Biochemist: A tryptophan sits in a loop of our target, the TipAS antibiotic-recognition domain-containing protein, with a 76-residue minibinder gathered around it.

The target sequence is MSTEERQFTPEEEEYIRGCWDRTITKLVELFDGKTATDDPRALDTLAEHHGWIMEYWPIDFDMYIELGRFYVAFPEPYARFEAFRTGLADYVAEIVEAYARERRPQ

The starting binder is MLKERFRKNFDDPNPIDKIVDFFSPESYRNIVEAVRKKFGDIEDPDDLKALSVAFVDPIGFGDDRLLRELRRLLRQ

Predicted starting complex, target first:
Amino acid sequence: MSTEERQFTPEEEEYIRGCWDRTITKLVELFDGKTATDDPRALDTLAEHHGWIMEYWPIDFDMYIELGRFYVAFPEPYARFEAFRTGLADYVAEIVEAYARERRPQ
Amino acid sequence: MLKERFRKNFDDPNPIDKIVDFFSPESYRNIVEAVRKKFGDIEDPDDLKALSVAFVDPIGFGDDRLLRELRRLLRQ
Repeated sequence: MSTEERQFTPEEEEYIRGCWDRTITKLVELFDGKTATDDPRALDTLAEHHGWIMEYWPIDFDMYIELGRFYVAFPEPYARFEAFRTGLADYVAEIVEAYARERRPQ
Repeated sequence: MLKERFRKNFDDPNPIDKIVDFFSPESYRNIVEAVRKKFGDIEDPDDLKALSVAFVDPIGFGDDRLLRELRRLLRQ
């Protein structure tokens, strides 16, 4: 544990965790409210999350979409969504696809 | 549904190689560069891969996988 330069600081870890916590809170609220997966509020939730990620990890639109797809295509992140609500993972996957269709920069 | 589409990922008890292959080559290079920028050169290719997978996987999920992989590297 002694090579501090080779890890995130506690402040960076909290920032990263906070980005996820805020995003998942909004996704759960949208899900509970039966918000359409292509609703601007759902798409804005992903856009906001991407913007927060950019503070520590510069990724473009296409890579952000790959990241969104990764979270619902592998067992650990998929299970994390399902622990909040049954069906949330599939709901989020639909938002990611709508976001990819509707928000791609020109 | 995506879970059914990616059934093989869910059936794999250690999907590290599938995670690497899931990302485009350009995206994986970006992941590796981000890891190197933050953590310096990682000489062992298997350690670099594991840390790269940990770097993308648990952003804010409460899973400290990144910290566990870093601790594993430090024990070497």

Structural biologist: That is the target's W57. Every structure and binding outcome here is predicted by computation, with no experimental measurements behind it. Each swap alters the binder in the template, our best design so far.

Biochemist: Binder K38 rests against target F8 and forms a salt bridge with E12. Would you keep K38I or drop it?

Structural biologist: Drop it; predicted binding suffers badly. No reliable pose emerges, so I can only suggest that a branched hydrocarbon cannot replace lysine's long, polar-tipped chain.

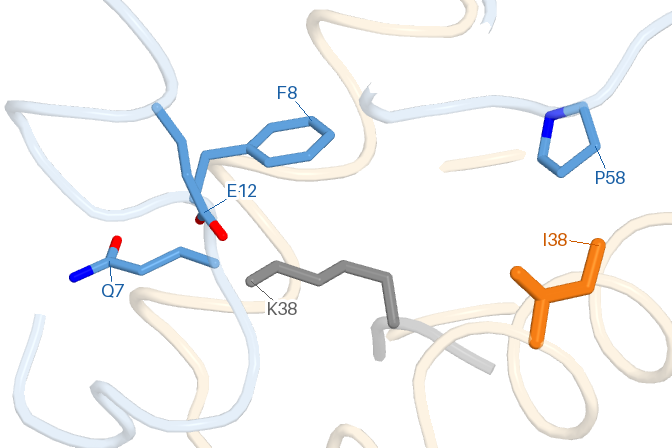
K38I laid onto the earlier pose, with the old side chain gray, the new one orange, and target Q7, F8, E12 and P58 blue. Only one of the repeated predictions is pictured each time, with dashes for its possible hydrogen bonds; the description keeps to bonds found in a majority of the models.

Biochemist: Binder I19 touches target F70 and F74. Does I19T show enhanced affinity over the template?

Structural biologist: No, predicted affinity is greatly diminished. The pose becomes uncertain. Threonine is probably too small and polar for those aromatic rings.

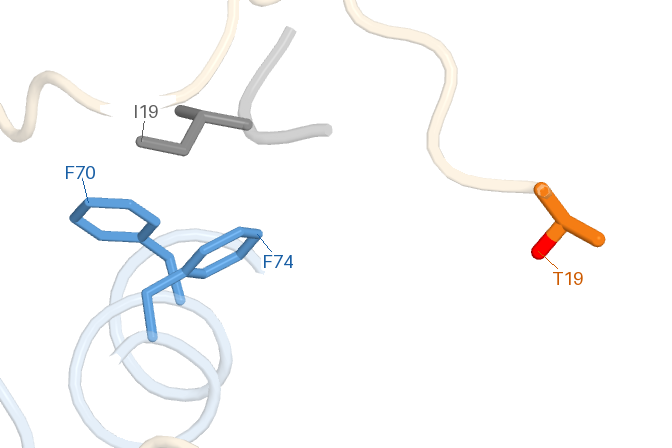
I19T laid onto the earlier pose, beside target F70 and F74.

Biochemist: Binder P58, in helix 4, has no consistent target contact. Would P58Y make a poorer binder?

Structural biologist: No, a better one in the predictions, and it becomes the template. Tyrosine reaches target F8 and I16, probably covering hydrophobic surface that proline leaves unused. Binder G60 also gains a backbone hydrogen bond to target Y71.

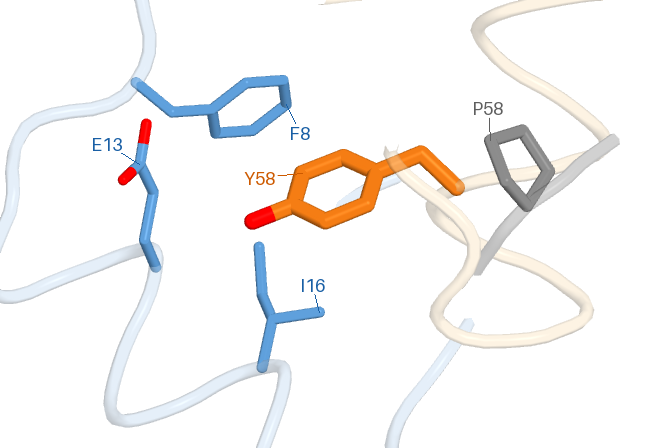
P58Y with target F8, E13 and I16.

Biochemist: Binder V56 lies against target W57 and F70. With V56S, does the binder become less sticky?

Structural biologist: Yes, less sticky, as modelled. Serine keeps W57 but loses F70, suggesting that valine's nonpolar bulk is needed to span both rings.

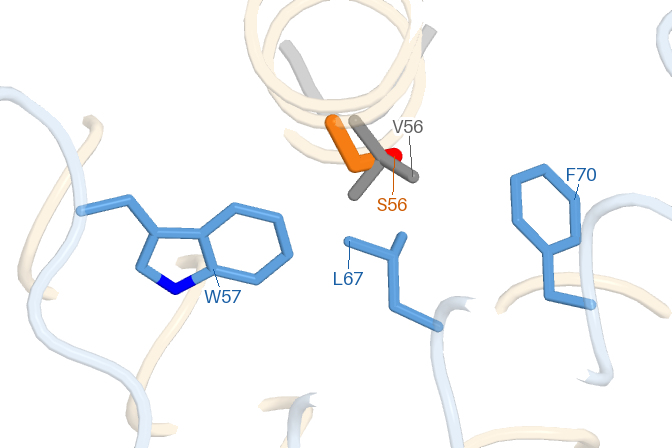
V56S with target W57, L67 and F70.

Biochemist: Binder N9 hydrogen-bonds to the backbone of target A73 and touches F74. Is N9V something I'd regret ordering?

Structural biologist: Probably; predicted binding gets worse. Valine meets target E76 instead, and binder L2, K3 and F6 lose contacts. Asparagine's hydrogen bond may hold helix 1 in place.

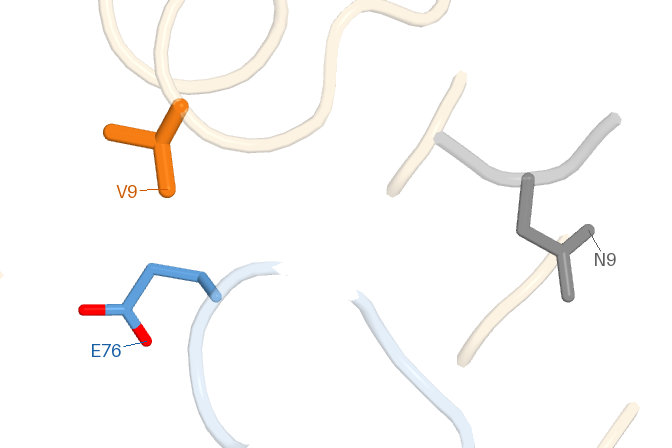
N9V near target E76, with the old binder laid onto the new pose.

Biochemist: Binder D63 forms a salt bridge with target R80 but sits near the negative E76. Keep D63L or drop it?

Structural biologist: Drop it; computed binding suffers. Leucine still touches R80, but losing the salt bridge apparently costs more than relieving the repulsion gains.

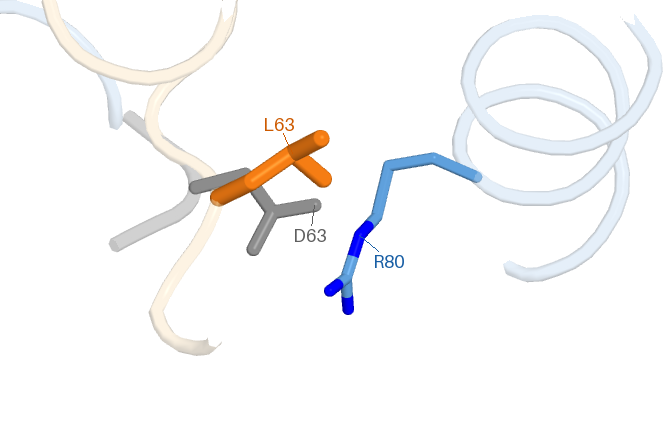
D63L with target R80.

Biochemist: Besides meeting target F8 and E12, binder K38 now hydrogen-bonds to the Q7 backbone. Does K38N enhance affinity?

Structural biologist: No, predicted affinity is diminished. Asparagine only grazes target Q7, F8 and Y56, and binder F39 lets go of target R6. The side chain is polar but probably too short.

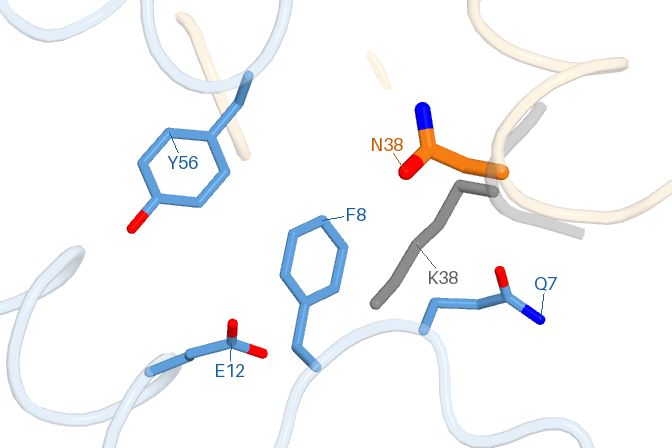
K38N with target Q7, F8, E12 and Y56.

Biochemist: Back to binder N9, which contacts target A73 and F74. Suppose N9Q were present. Would the binder be poorer?

Structural biologist: Yes, far poorer by prediction. Glutamine hydrogen-bonds to target E76 instead, and helix 1 sheds the same contacts as with valine. An amide evidently needs the right reach here.

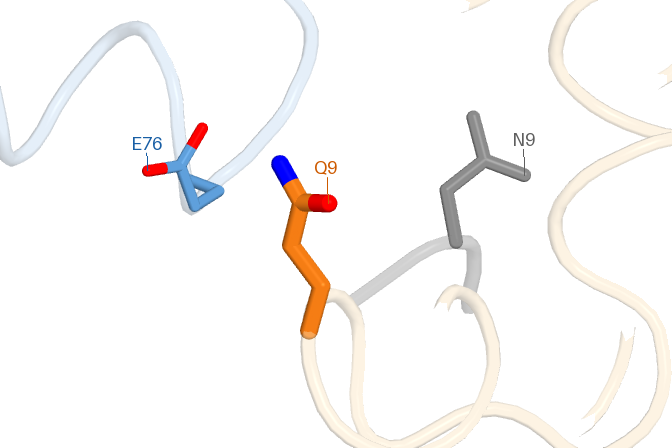
N9Q near target E76, with the old binder laid onto the new pose.

Biochemist: Binder F22 nestles among target R69, F70, A73 and F74. Does F22N make it less sticky?

Structural biologist: Yes, much less sticky in the model. Asparagine merely brushes target E66, F70 and F74, and binder N9 loses its contacts too. The large ring probably anchors this patch.

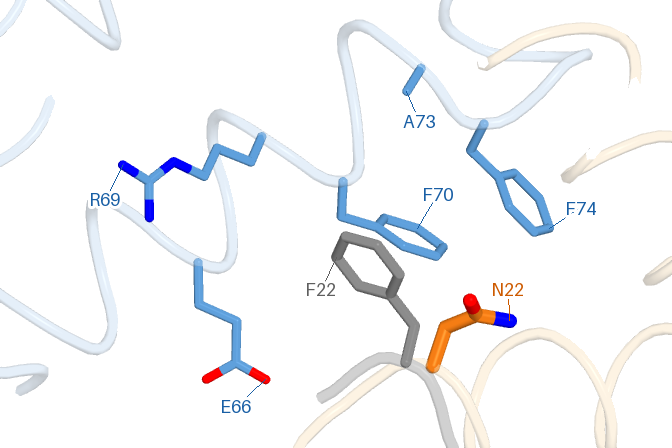
F22N with target E66, R69, F70, A73 and F74.

Biochemist: Binder F6 leans on target A73. Would I regret ordering F6I?

Structural biologist: Probably; binding is expected to worsen. Isoleucine finds no lasting contact, and binder L2, K3 and N9 lose interactions. Hydrophobicity seems insufficient without the ring's reach.

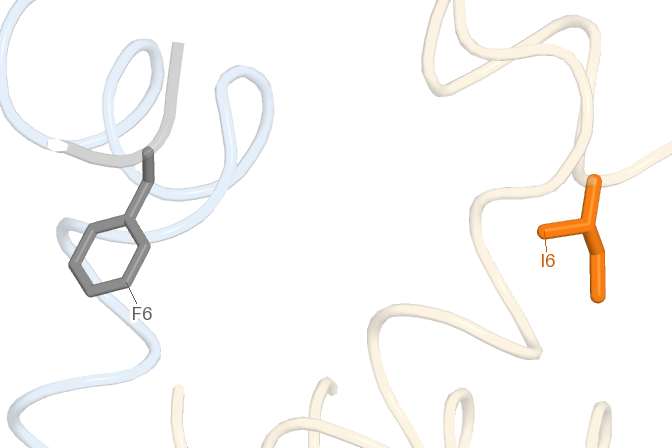
F6I with the old binder laid onto the new pose and no target residue close enough to draw.

Biochemist: Binder D57 sits close to target E76, both negative. Would you keep D57F or drop it?

Structural biologist: Keep it; predicted binding improves, giving a new template. Phenylalanine lies against E76, plausibly replacing repulsion with packing. Binder P15 leaves target F74, and N9 loses its hydrogen bond to target A73, so that bond is not always essential.

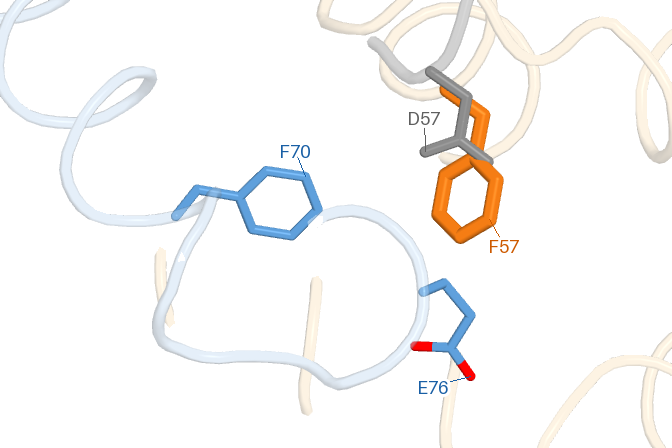
D57F with target F70 and E76.

Biochemist: Binder P15 now has no regular partner on the target. Does P15E enhance affinity over the template?

Structural biologist: Yes, predicted affinity is enhanced, and we carry it forward. Glutamate touches target F74 and E76, while binder R71 gains a hydrogen bond to target Q7. The added contacts may help, but a like charge beside E76 and lost hydrogen bonds at binder K38 and F39 leave the gain only partly explained.

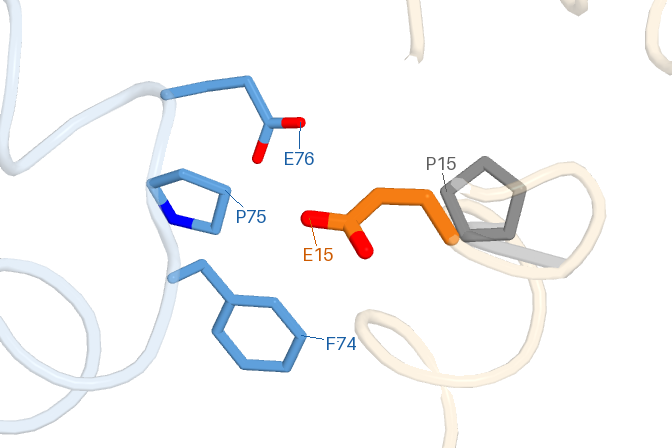
P15E with target F74, P75 and E76.

Biochemist: Binder R71 has that bond to target Q7 and a salt bridge with E13. Would R71Q make a poorer binder?

Structural biologist: No, about as good as before in the predictions, so the template stays. Glutamine hydrogen-bonds to E13, and binder R68 picks up a salt bridge to it, which may compensate.

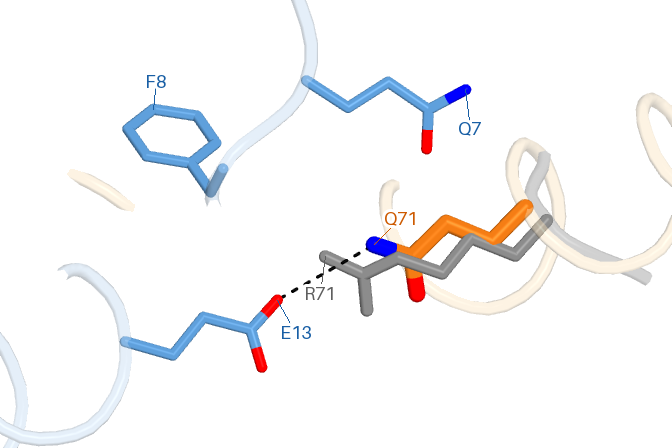
R71Q with target Q7, F8 and E13.

Biochemist: Binder K38 still touches target F8 and pairs with E12. With K38E, does the binder become less sticky?

Structural biologist: No, about equally sticky as computed, and we retain lysine. Glutamate preserves the F8 contact despite facing a like charge in E12. Considering isoleucine and asparagine too, I infer that a long polar chain matters more than its charge, though those swaps belong to earlier templates.

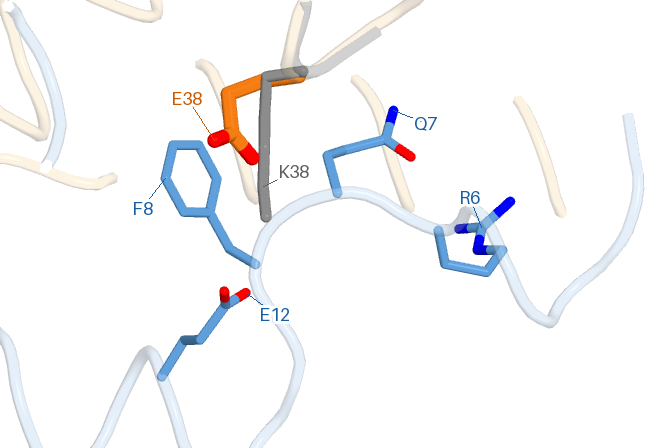
K38E with target R6, Q7, F8 and E12.

Biochemist: Binder L67 also contacts target F8. Is L67Y something I'd regret ordering?

Structural biologist: Not really; predicted binding is essentially unchanged, and the template stands. Tyrosine keeps that contact and hydrogen-bonds to target E13 and the F8 backbone. However, binder F39 and F55 lose touch with F8, so gains and losses may cancel.

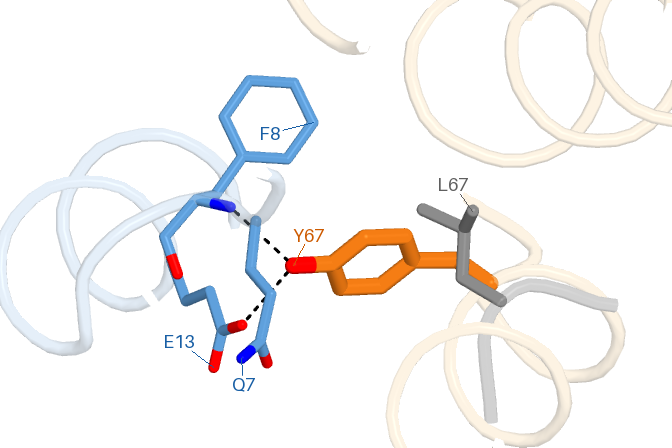
L67Y with target Q7, F8 and E13.

Biochemist: Binder F10 now sits against target E76. Keep F10W or drop it?

Structural biologist: Drop it; modelled binding suffers. Tryptophan makes no stable target contact, and binder E15 also slips off E76. The larger ring may not fit.

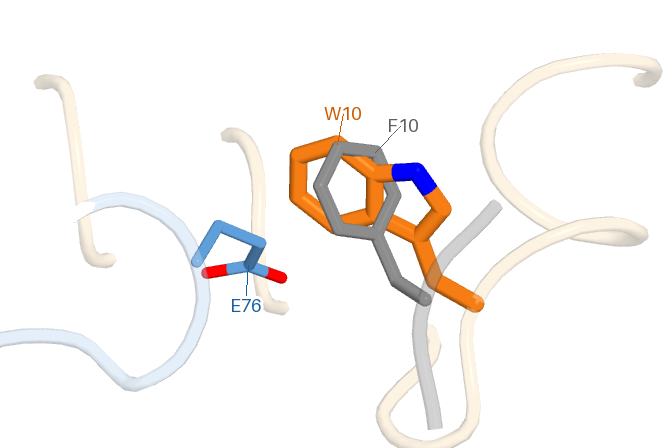
F10W with target E76.

Biochemist: Binder F61 touches target F70, Y71, E76, P77 and R80, and its backbone hydrogen-bonds to R80. Does F61Y enhance affinity?

Structural biologist: No, predicted affinity is comparable, so phenylalanine stays. Tyrosine preserves those contacts and adds target W20 and F81. Burying its hydroxyl may offset the extra packing.

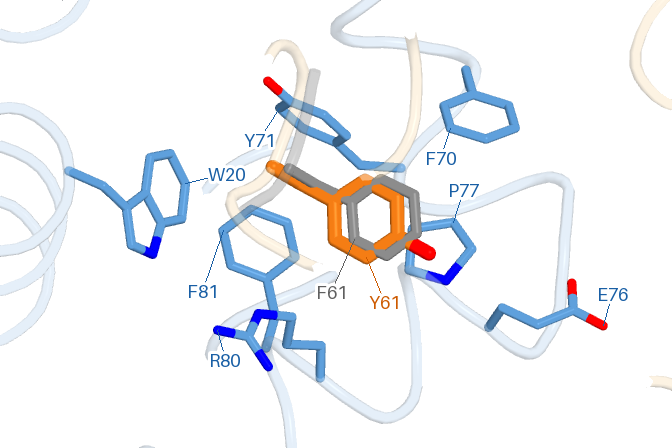
F61Y with target W20, F70, Y71, E76, P77, R80 and F81.

Biochemist: Which design comes out best overall?

Structural biologist: The template carrying P58Y, D57F and P15E. It has a confidently modelled interface and is predicted to bind far better than the start.

Its sequence is MLKERFRKNFDDPNEIDKIVDFFSPESYRNIVEAVRKKFGDIEDPDDLKALSVAFVFYIGFGDDRLLRELRRLLRQ

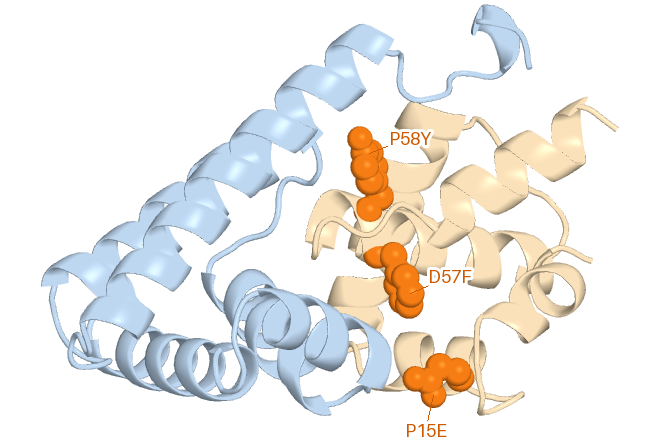
The final complex, with the target pale blue, the binder pale orange and the side chains that differ from the start as orange spheres.

Biochemist: What does this target want from a binder?

Structural biologist: The predictions favor hydrophobic cover for its aromatic residues. Binder I19 and F22 meet target F70 and F74, V56 spans target W57 and F70, and a tyrosine at binder 58 reaches target F8 and I16. Near target E76, they favor phenylalanine over aspartate at binder 57 and over tryptophan at 10, and glutamate over proline at 15. Either phenylalanine or tyrosine suits binder 61.

Binder 38 does best with a long polar side chain, while 67 and 71 tolerate some change. Earlier templates also favor keeping binder F6, N9 and D63. Avoid small polar residues at binder 19, 22 and 56, and don't assume that extra contacts or matched charges guarantee stronger predicted binding.